The target is the molybdopterin synthase catalytic subunit from Aphidomorpha.

Target sequence: MIDLKIENSELDVCSAIKAVNTPQCGAISIFIGITRENFNGNKIKTLFYEAYESMALNEMESITILVRQKWPEVVNIAIHHRIGEVKVGEPGVVIAASSPHRKHAQEAVSFILDRLKTTVPIFKKELFEDGSGEWKANVECSWKNNNKLNC

Starting minibinder sequence: MSEEARRLIEEMESILRRRGYEEAAEIVKRLAEFENPKLAELLTVMAPHVIREIENDPEGLNFFSRLLRKVAESAQ

A model of the two together, with the target as the first chain:
Amino acid sequence: MIDLKIENSELDVCSAIKAVNTPQCGAISIFIGITRENFNGNKIKTLFYEAYESMALNEMESITILVRQKWPEVVNIAIHHRIGEVKVGEPGVVIAASSPHRKHAQEAVSFILDRLKTTVPIFKKELFEDGSGEWKANVECSWKNNNKLNC
Amino acid sequence: MSEEARRLIEEMESILRRRGYEEAAEIVKRLAEFENPKLAELLTVMAPHVIREIENDPEGLNFFSRLLRKVAESAQ
């Protein structure tokens, strides 16, 4: 089962866990990306995420295909990313994977996070309490290491 | 900014202009001229997606055009 979501509302971490839970698996691995309150000494008022949803979902699906090729024993995968306003302390992304053995689930979640940071077109604006704001890439881009961004 | 990043950003500008997104193309050109590393990184992340969308999805180009406008407003 593959559960990919882009949500304009608060992410439900328990929903991601339920989506990947199955009797075939002895392990679930989870990553939760949380908005922190300070960046470079400026207080963050809020974040705004924007995504081209259909392309982001397509890129997320491509990541899951690679996971299945590299770890055939991984059974279920969930990738949930929030868009719109995300307050300090709220999750921006939840990644979960289940497998019979913990090593594969842990490796899969790490791989998904790294690929999501490099290939998925999600952008954020940091709005600071002094009224200033700054748009940033939400993911690291490395076209030198990832010609696939240009495929 | 690296030469590879410069080439990608210039290709993005060219594609936007060819596809009739003149305002978005001018924004890319102006933001690239600011010599701001954070803007350069943001443009570099956008560029592969804009380049890939030229053949398949005008909604993608509309999204990036709107995002570029928002970035320009914040860069004021």

All structures and binding changes here are computed predictions, not laboratory measurements.

## Candidate 1

Does binding survive the binder mutations M46Q and S74N intact?

Result: No, predicted binding weakens sharply, and no reliable complex emerges. M46 in helix 3 had rested against target F123, and S74 in helix 4 had hydrogen-bonded to target K125. Polar glutamine may suit the aromatic ring poorly, but either mutation could be responsible. The starting design remains the baseline, the best so far, on which each candidate is built.

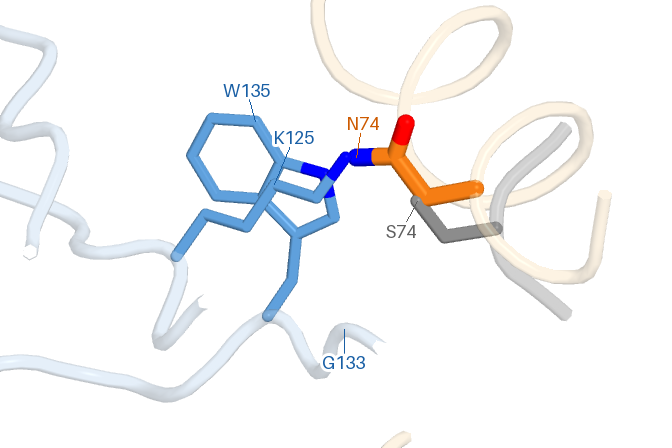
S74N is overlaid on the baseline pose near target K125, G133 and W135, with the old side chain gray, the new one orange and target residues blue. Each close-up shows one of several predicted models, with close polar atoms joined by dashes; some don't hold up in repeat predictions, and the text doesn't count them.

## Candidate 2

Would K38G with E59D disrupt binding?

Result: Yes, predicted binding is severely disrupted, leaving the pose uncertain. Binder K38 had formed a salt bridge with target E134, while binder E59 only grazed target Y52. Glycine removes that charge and may loosen helix 3. Neither mutation is kept.

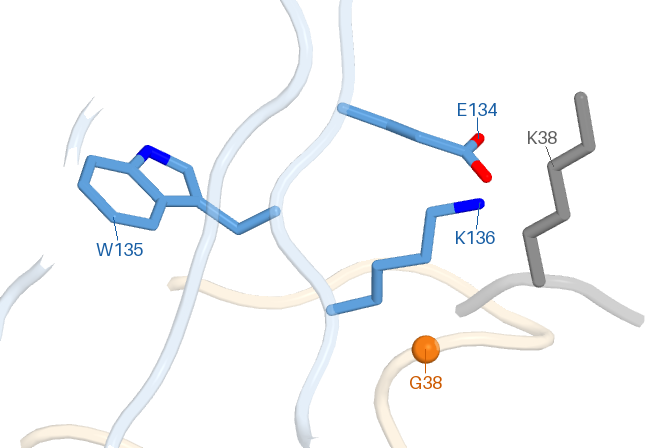
K38G is shown beside target E134, W135 and K136.

## Candidate 3

Would you expect E4W with A5I to help engage the target?

Result: No, the pair should hinder engagement and is dropped. Neither helix 1 position had a stable target contact, so the contacts cannot explain why the docking becomes unreliable.

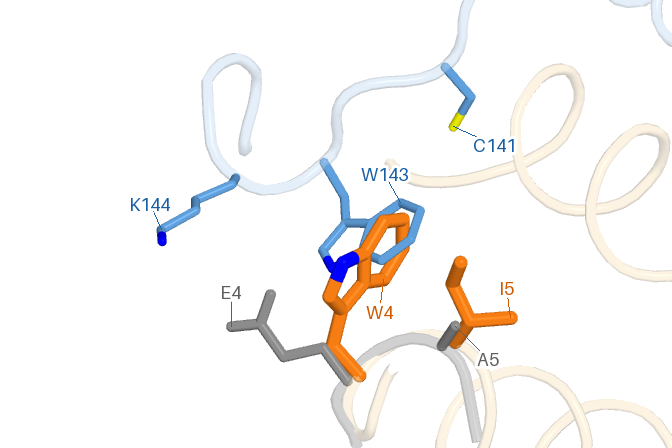
E4W and A5I are overlaid on the baseline pose near target C141, W143 and K144.

## Candidate 4

Can I order H49F with E53Y without worrying about losing binding?

Result: Yes, predicted binding improves, and this becomes the baseline. In helix 3, F49 keeps histidine's contacts with target M55 and P121, and Y53 still meets M55. Binder I54 gains target Y52, while binder V45 loses target F123. Less polar, aromatic side chains plausibly suit the methionine and proline better, though the credit belongs to the pair.

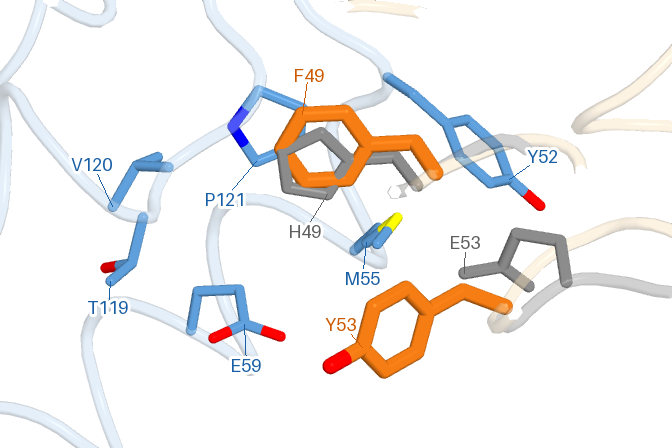
H49F and E53Y are shown with target Y52, M55 and P121.

## Candidate 5

How does G60Q with F63Y compare with the baseline?

Result: It probably underperforms by far, with no dependable pose, and is discarded. In helix 4, G60's backbone had hydrogen-bonded to target Y52, and F63 had nestled among target E50, A51, Y52 and F123. Either added side-chain bulk at 60 or a hydroxyl at 63 could crowd this area.

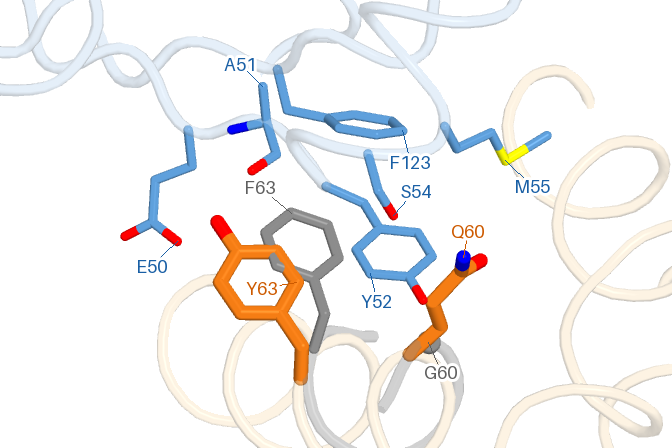
F63Y and G60Q are overlaid on the baseline pose near target E50, A51, Y52 and F123.

## Candidate 6

Does binding survive L42M with M46I intact?

Result: Yes, predicted binding is about unchanged, so the baseline stays. Binder M42 retains leucine's contacts with target F123, W135 and A137 but loses K136, and binder I46 only brushes F123. These helix 3 positions seem to tolerate some hydrophobic reshaping.

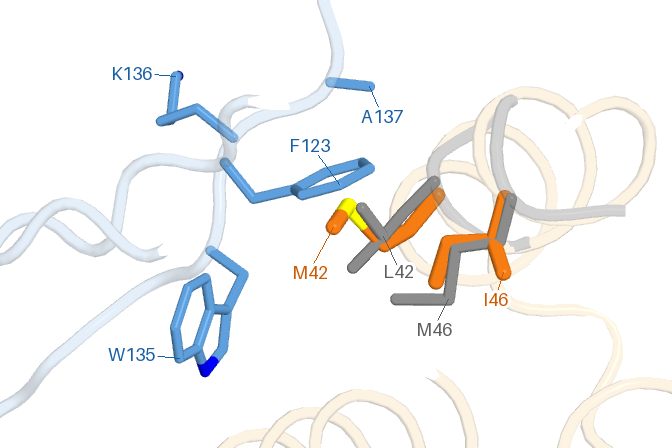
L42M and M46I are shown with target F123, W135, K136 and A137.

## Candidate 7

Would D57E with L67Q disrupt binding?

Result: Yes, heavily: the prediction finds no convincing complex, and both are rejected. The binder's loop residue D57 had hydrogen-bonded to target Y52, and L67 in helix 4 had lain against target F123 and W135. Longer glutamate might misplace the bond, while glutamine brings a polar group to an aromatic surface.

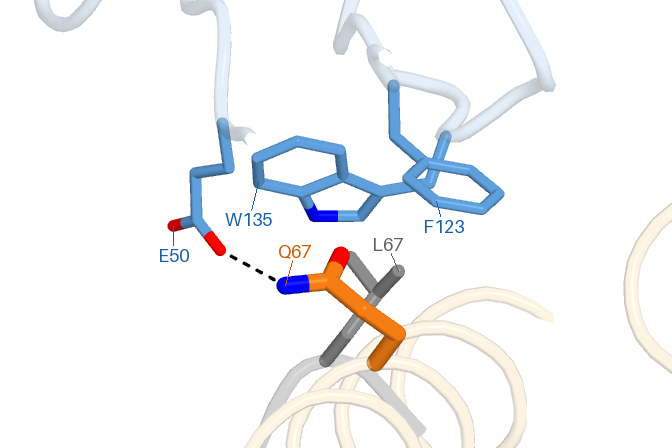
L67Q is shown with target E50, F123 and W135.

## Candidate 8

Would you expect M46F with E59I to help engagement?

Result: No, predicted engagement is essentially unaffected, and the baseline stands. Binder F46 still meets target F123, and binder I59 still meets target Y52. The pose shifts: binder V45 gains target C141, but binder L42 and F64 lose F123, and L42 also loses K136. The larger ring may simply rearrange the packing.

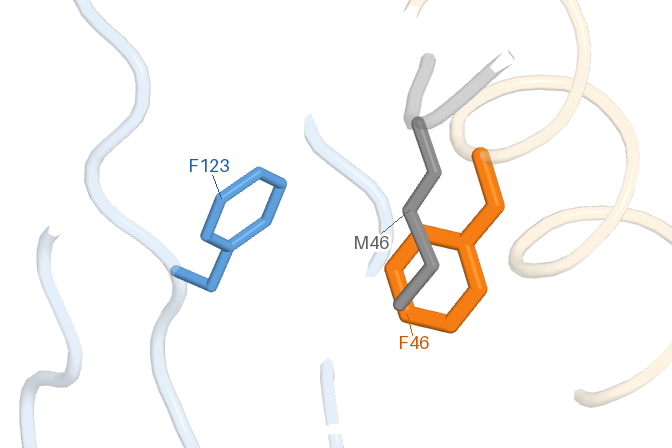
M46F is shown beside target F123.

## Candidate 9

Can I order F49Y with L67M without risking binding?

Result: No, predicted binding drops, so neither is adopted. Binder Y49 keeps target M55 and P121 and adds a hydrogen bond to the backbone of target T119. Binder M67 keeps target F123 and W135 and also reaches E50. The added contacts may not repay the cost of burying a hydroxyl or ordering a flexible methionine.

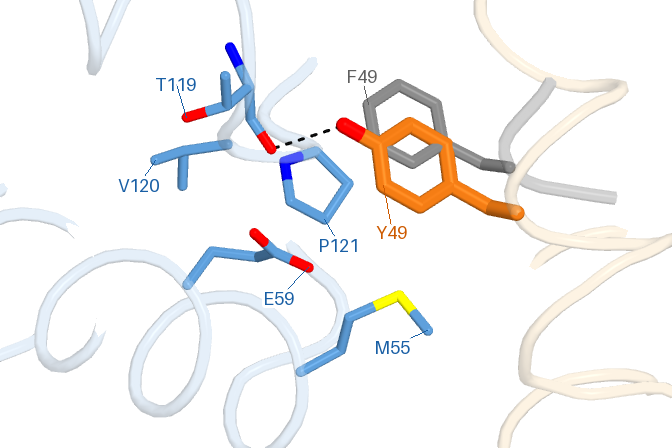
F49Y is shown with target M55, T119 and P121.

## Candidate 10

How does L8I with F63M compare with the baseline?

Result: It probably falls far short, lacks a trustworthy pose and is set aside. L8 in helix 1 had only skimmed target L149. Losing the binder's F63 ring beside target Y52 and F123 seems the likelier cause, although L8I could affect folding.

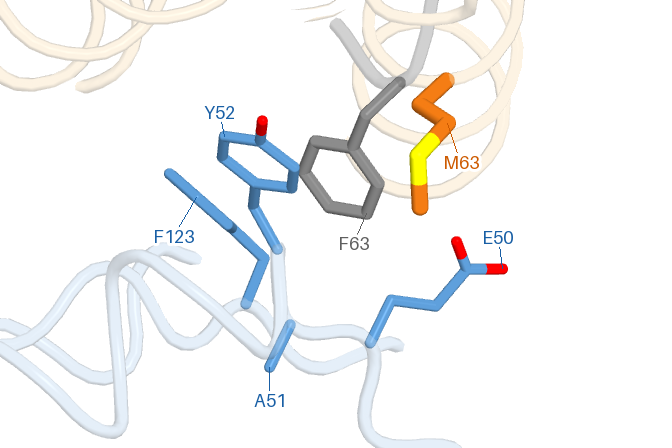
F63M is overlaid on the baseline pose near target E50, A51, Y52 and F123.

## Candidate 11

Does binding survive L42V with F49H intact?

Result: No, predicted binding weakens, and the baseline holds. Shorter binder V42 keeps target F123 and K136 but loses W135 and A137. Binder H49 retains target M55 and P121 and bonds to T119's backbone, while binder F63 loses target F123. Despite new contacts from binder K38, V45 and Y53, thinner hydrophobic packing may explain the decline.

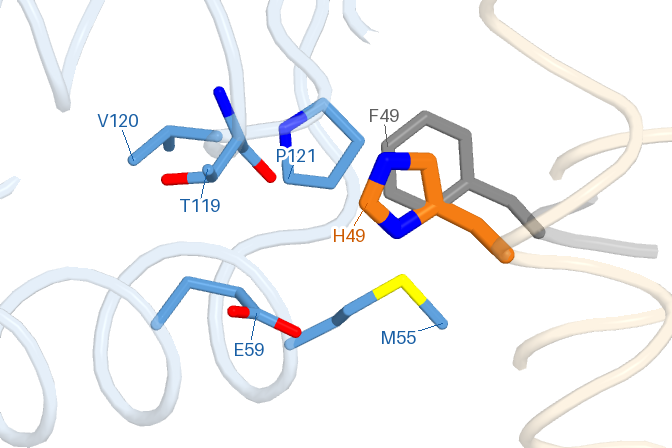
F49H is shown with target M55, T119 and P121.

## Candidate 12

Would G60Y with L67V disrupt binding?

Result: Yes, the predicted loss is large, no clear docking remains, and both are dropped. Tyrosine could obstruct the binder backbone's approach to target Y52, while valine may be too short to span target F123 and W135.

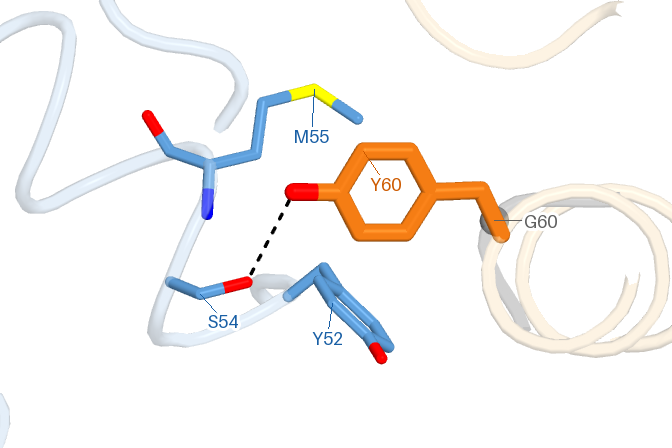
G60Y is shown with target Y52, S54 and M55.

## Candidate 13

Would you expect E4P with E59D to help engagement?

Result: No, predicted engagement stays about level, as does the choice of baseline. Binder position 4 remains without a lasting target contact, and binder D59 touches target Y52 as glutamate did. This tolerance points toward K38G as the problem in candidate 2, though the baseline then differed.

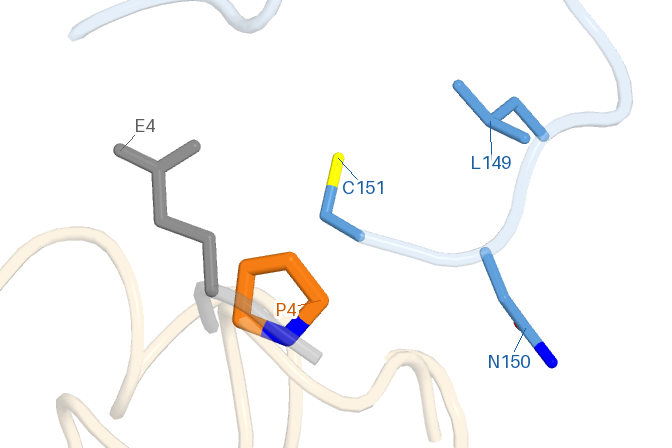
E4P is shown with target L149, N150 and C151.

## Candidate 14

Can I order E41M with F63E without risking binding?

Result: No, predicted binding drops steeply, the pose is unresolved, and neither is kept. E41 in helix 3 had no regular target contact. Glutamate at binder position 63 replaces a well-packed ring with a charge near target E50, a plausible source of repulsion.

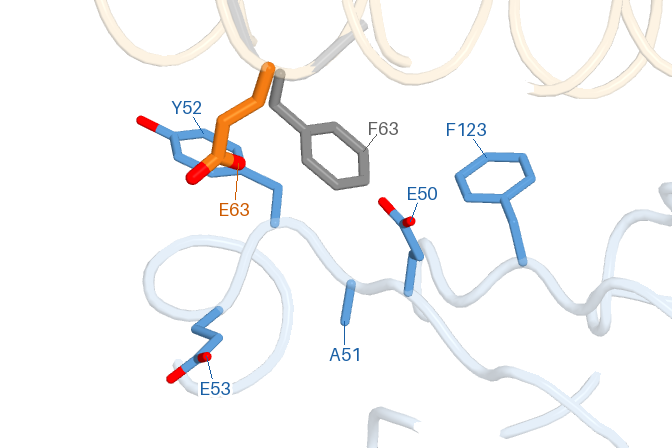
F63E is overlaid on the baseline pose near target E50, Y52 and F123.

## Candidate 15

How does K38S with F49Y compare with the baseline?

Result: It probably does far worse, with no credible complex, and is rejected. Serine cannot make the binder's salt bridge to target E134. F49Y still docked against target M55 and P121 in candidate 9, so suspicion again falls on losing the lysine.

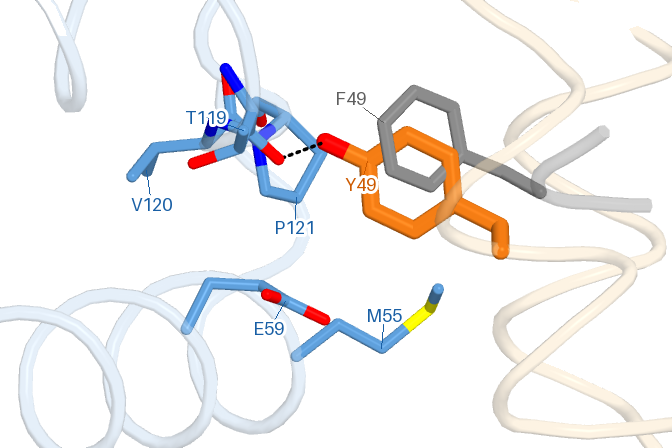
F49Y is shown near target M55, T119, V120 and P121.

## Candidate 16

Does binding survive R52N with F63T intact?

Result: No, predicted binding weakens greatly, the docking is doubtful, and both are discarded. R52 in helix 3 had only brushed target L149 and C151. Small, polar threonine probably cannot fill the space binder F63 occupied between target Y52 and F123.

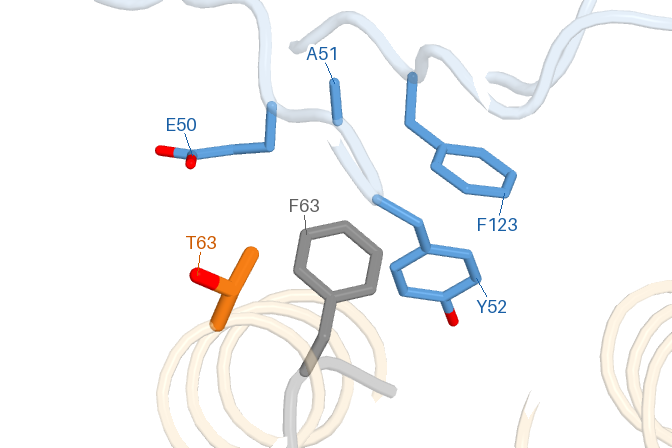
F63T is shown with target E50, A51, Y52 and F123.

## Candidate 17

Would L67M with K70R disrupt binding?

Result: Yes, predicted binding declines, and the baseline stays. Binder M67 again adds target E50 to F123 and W135. In helix 4, R70 preserves lysine's salt bridge to E50 and its contact with W135, but packs less against E50. L67M is shared with candidate 9, hinting that leucine fits better.

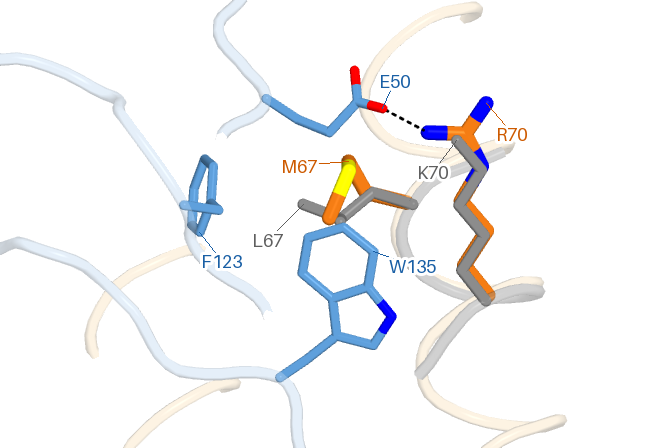
L67M and K70R are shown with target E50, F123 and W135.

## Candidate 18

Would you expect P48L with I54A to help engagement?

Result: Yes, the predicted gain is large, making this the new baseline. Binder L48 gives up proline's contacts with target W143 and L149, while A54 still touches target Y52. Binder V45 regains target F123, Y53 hydrogen-bonds to target E59, and binder E59 bonds to target S54. Binder F49 loses target M55, and binder E59 and G60 lose their contacts with Y52. Removing a proline and a branched side chain may let helix 3 settle better, but neither mutation is tested alone.

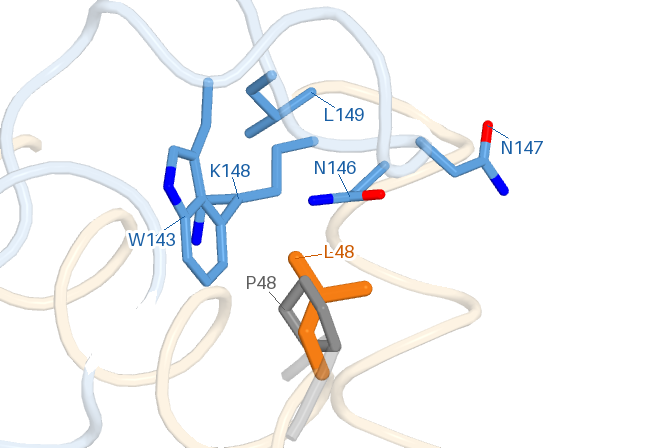
P48L is shown with target W143 and L149.

## Candidate 19

Can I order E41L with Y53W without risking binding?

Result: No, predicted binding plunges, no reliable pose remains, and neither is retained. Binder E41 had only grazed target C141. Binder Y53 had lain against target Y52 and M55 and hydrogen-bonded to target E59. Tryptophan is bulkier and lacks the hydroxyl, so it may spoil that fit.

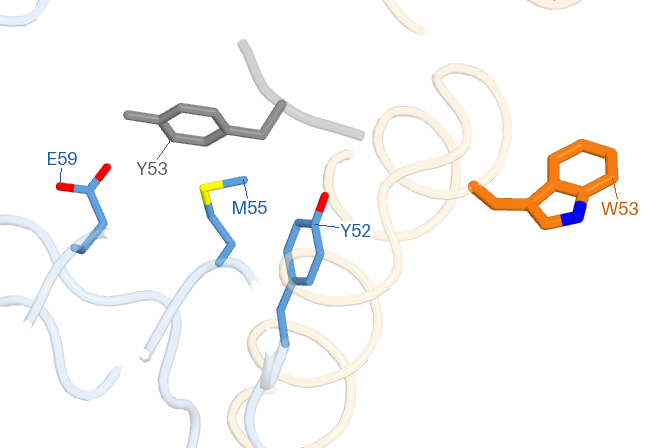
Y53W is overlaid on the baseline pose near target Y52, M55 and E59.

## What the predictions favor

Candidate 18 is the best design, carrying P48L, H49F, E53Y and I54A. Its modelled interface is confident, and its predicted binding far exceeds the starting design's.

Final sequence: MSEEARRLIEEMESILRRRGYEEAAEIVKRLAEFENPKLAELLTVMALFVIRYAENDPEGLNFFSRLLRKVAESAQ

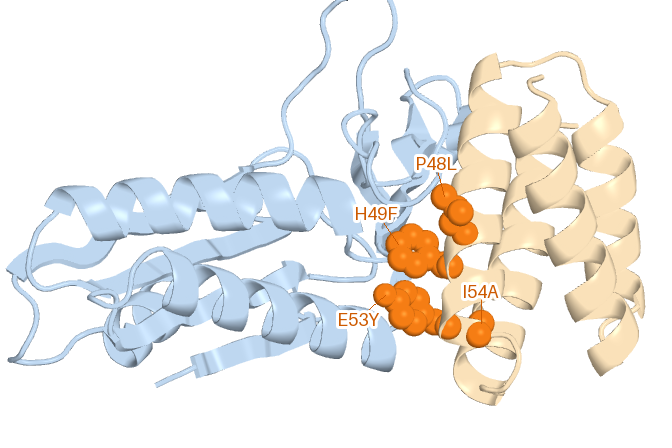
The final complex shows the target in pale blue, the binder in pale orange and side chains that differ from the start as orange spheres.

The predictions favor hydrophobic coverage of target F123 and W135, supplied by binder L42, V45, M46, F63, F64, L67 and V71. Positions 42 and 46 accept some hydrophobic alternatives, whereas every candidate replacing F63 or L67 fares worse. Binder F49 covers target T119, V120, P121 and V139, and Y53 combines a ring against target M55 with a hydrogen bond to target E59. Leucine at 48 and alanine at 54 are favored together.

Around this core, the favored polar pairings are binder D57 with target Y52, binder E59 with target S54, and binder K70 with target E50. Binder K38 and G60 also look worth keeping, although neither is among the final design's main contacts.

Because mutations come in pairs, individual preferences remain inferences. The predictions argue against polar side chains at binder positions 46, 63 and 67, bulk at 60, and trading hydrophobic fit at 49 for an extra hydrogen bond.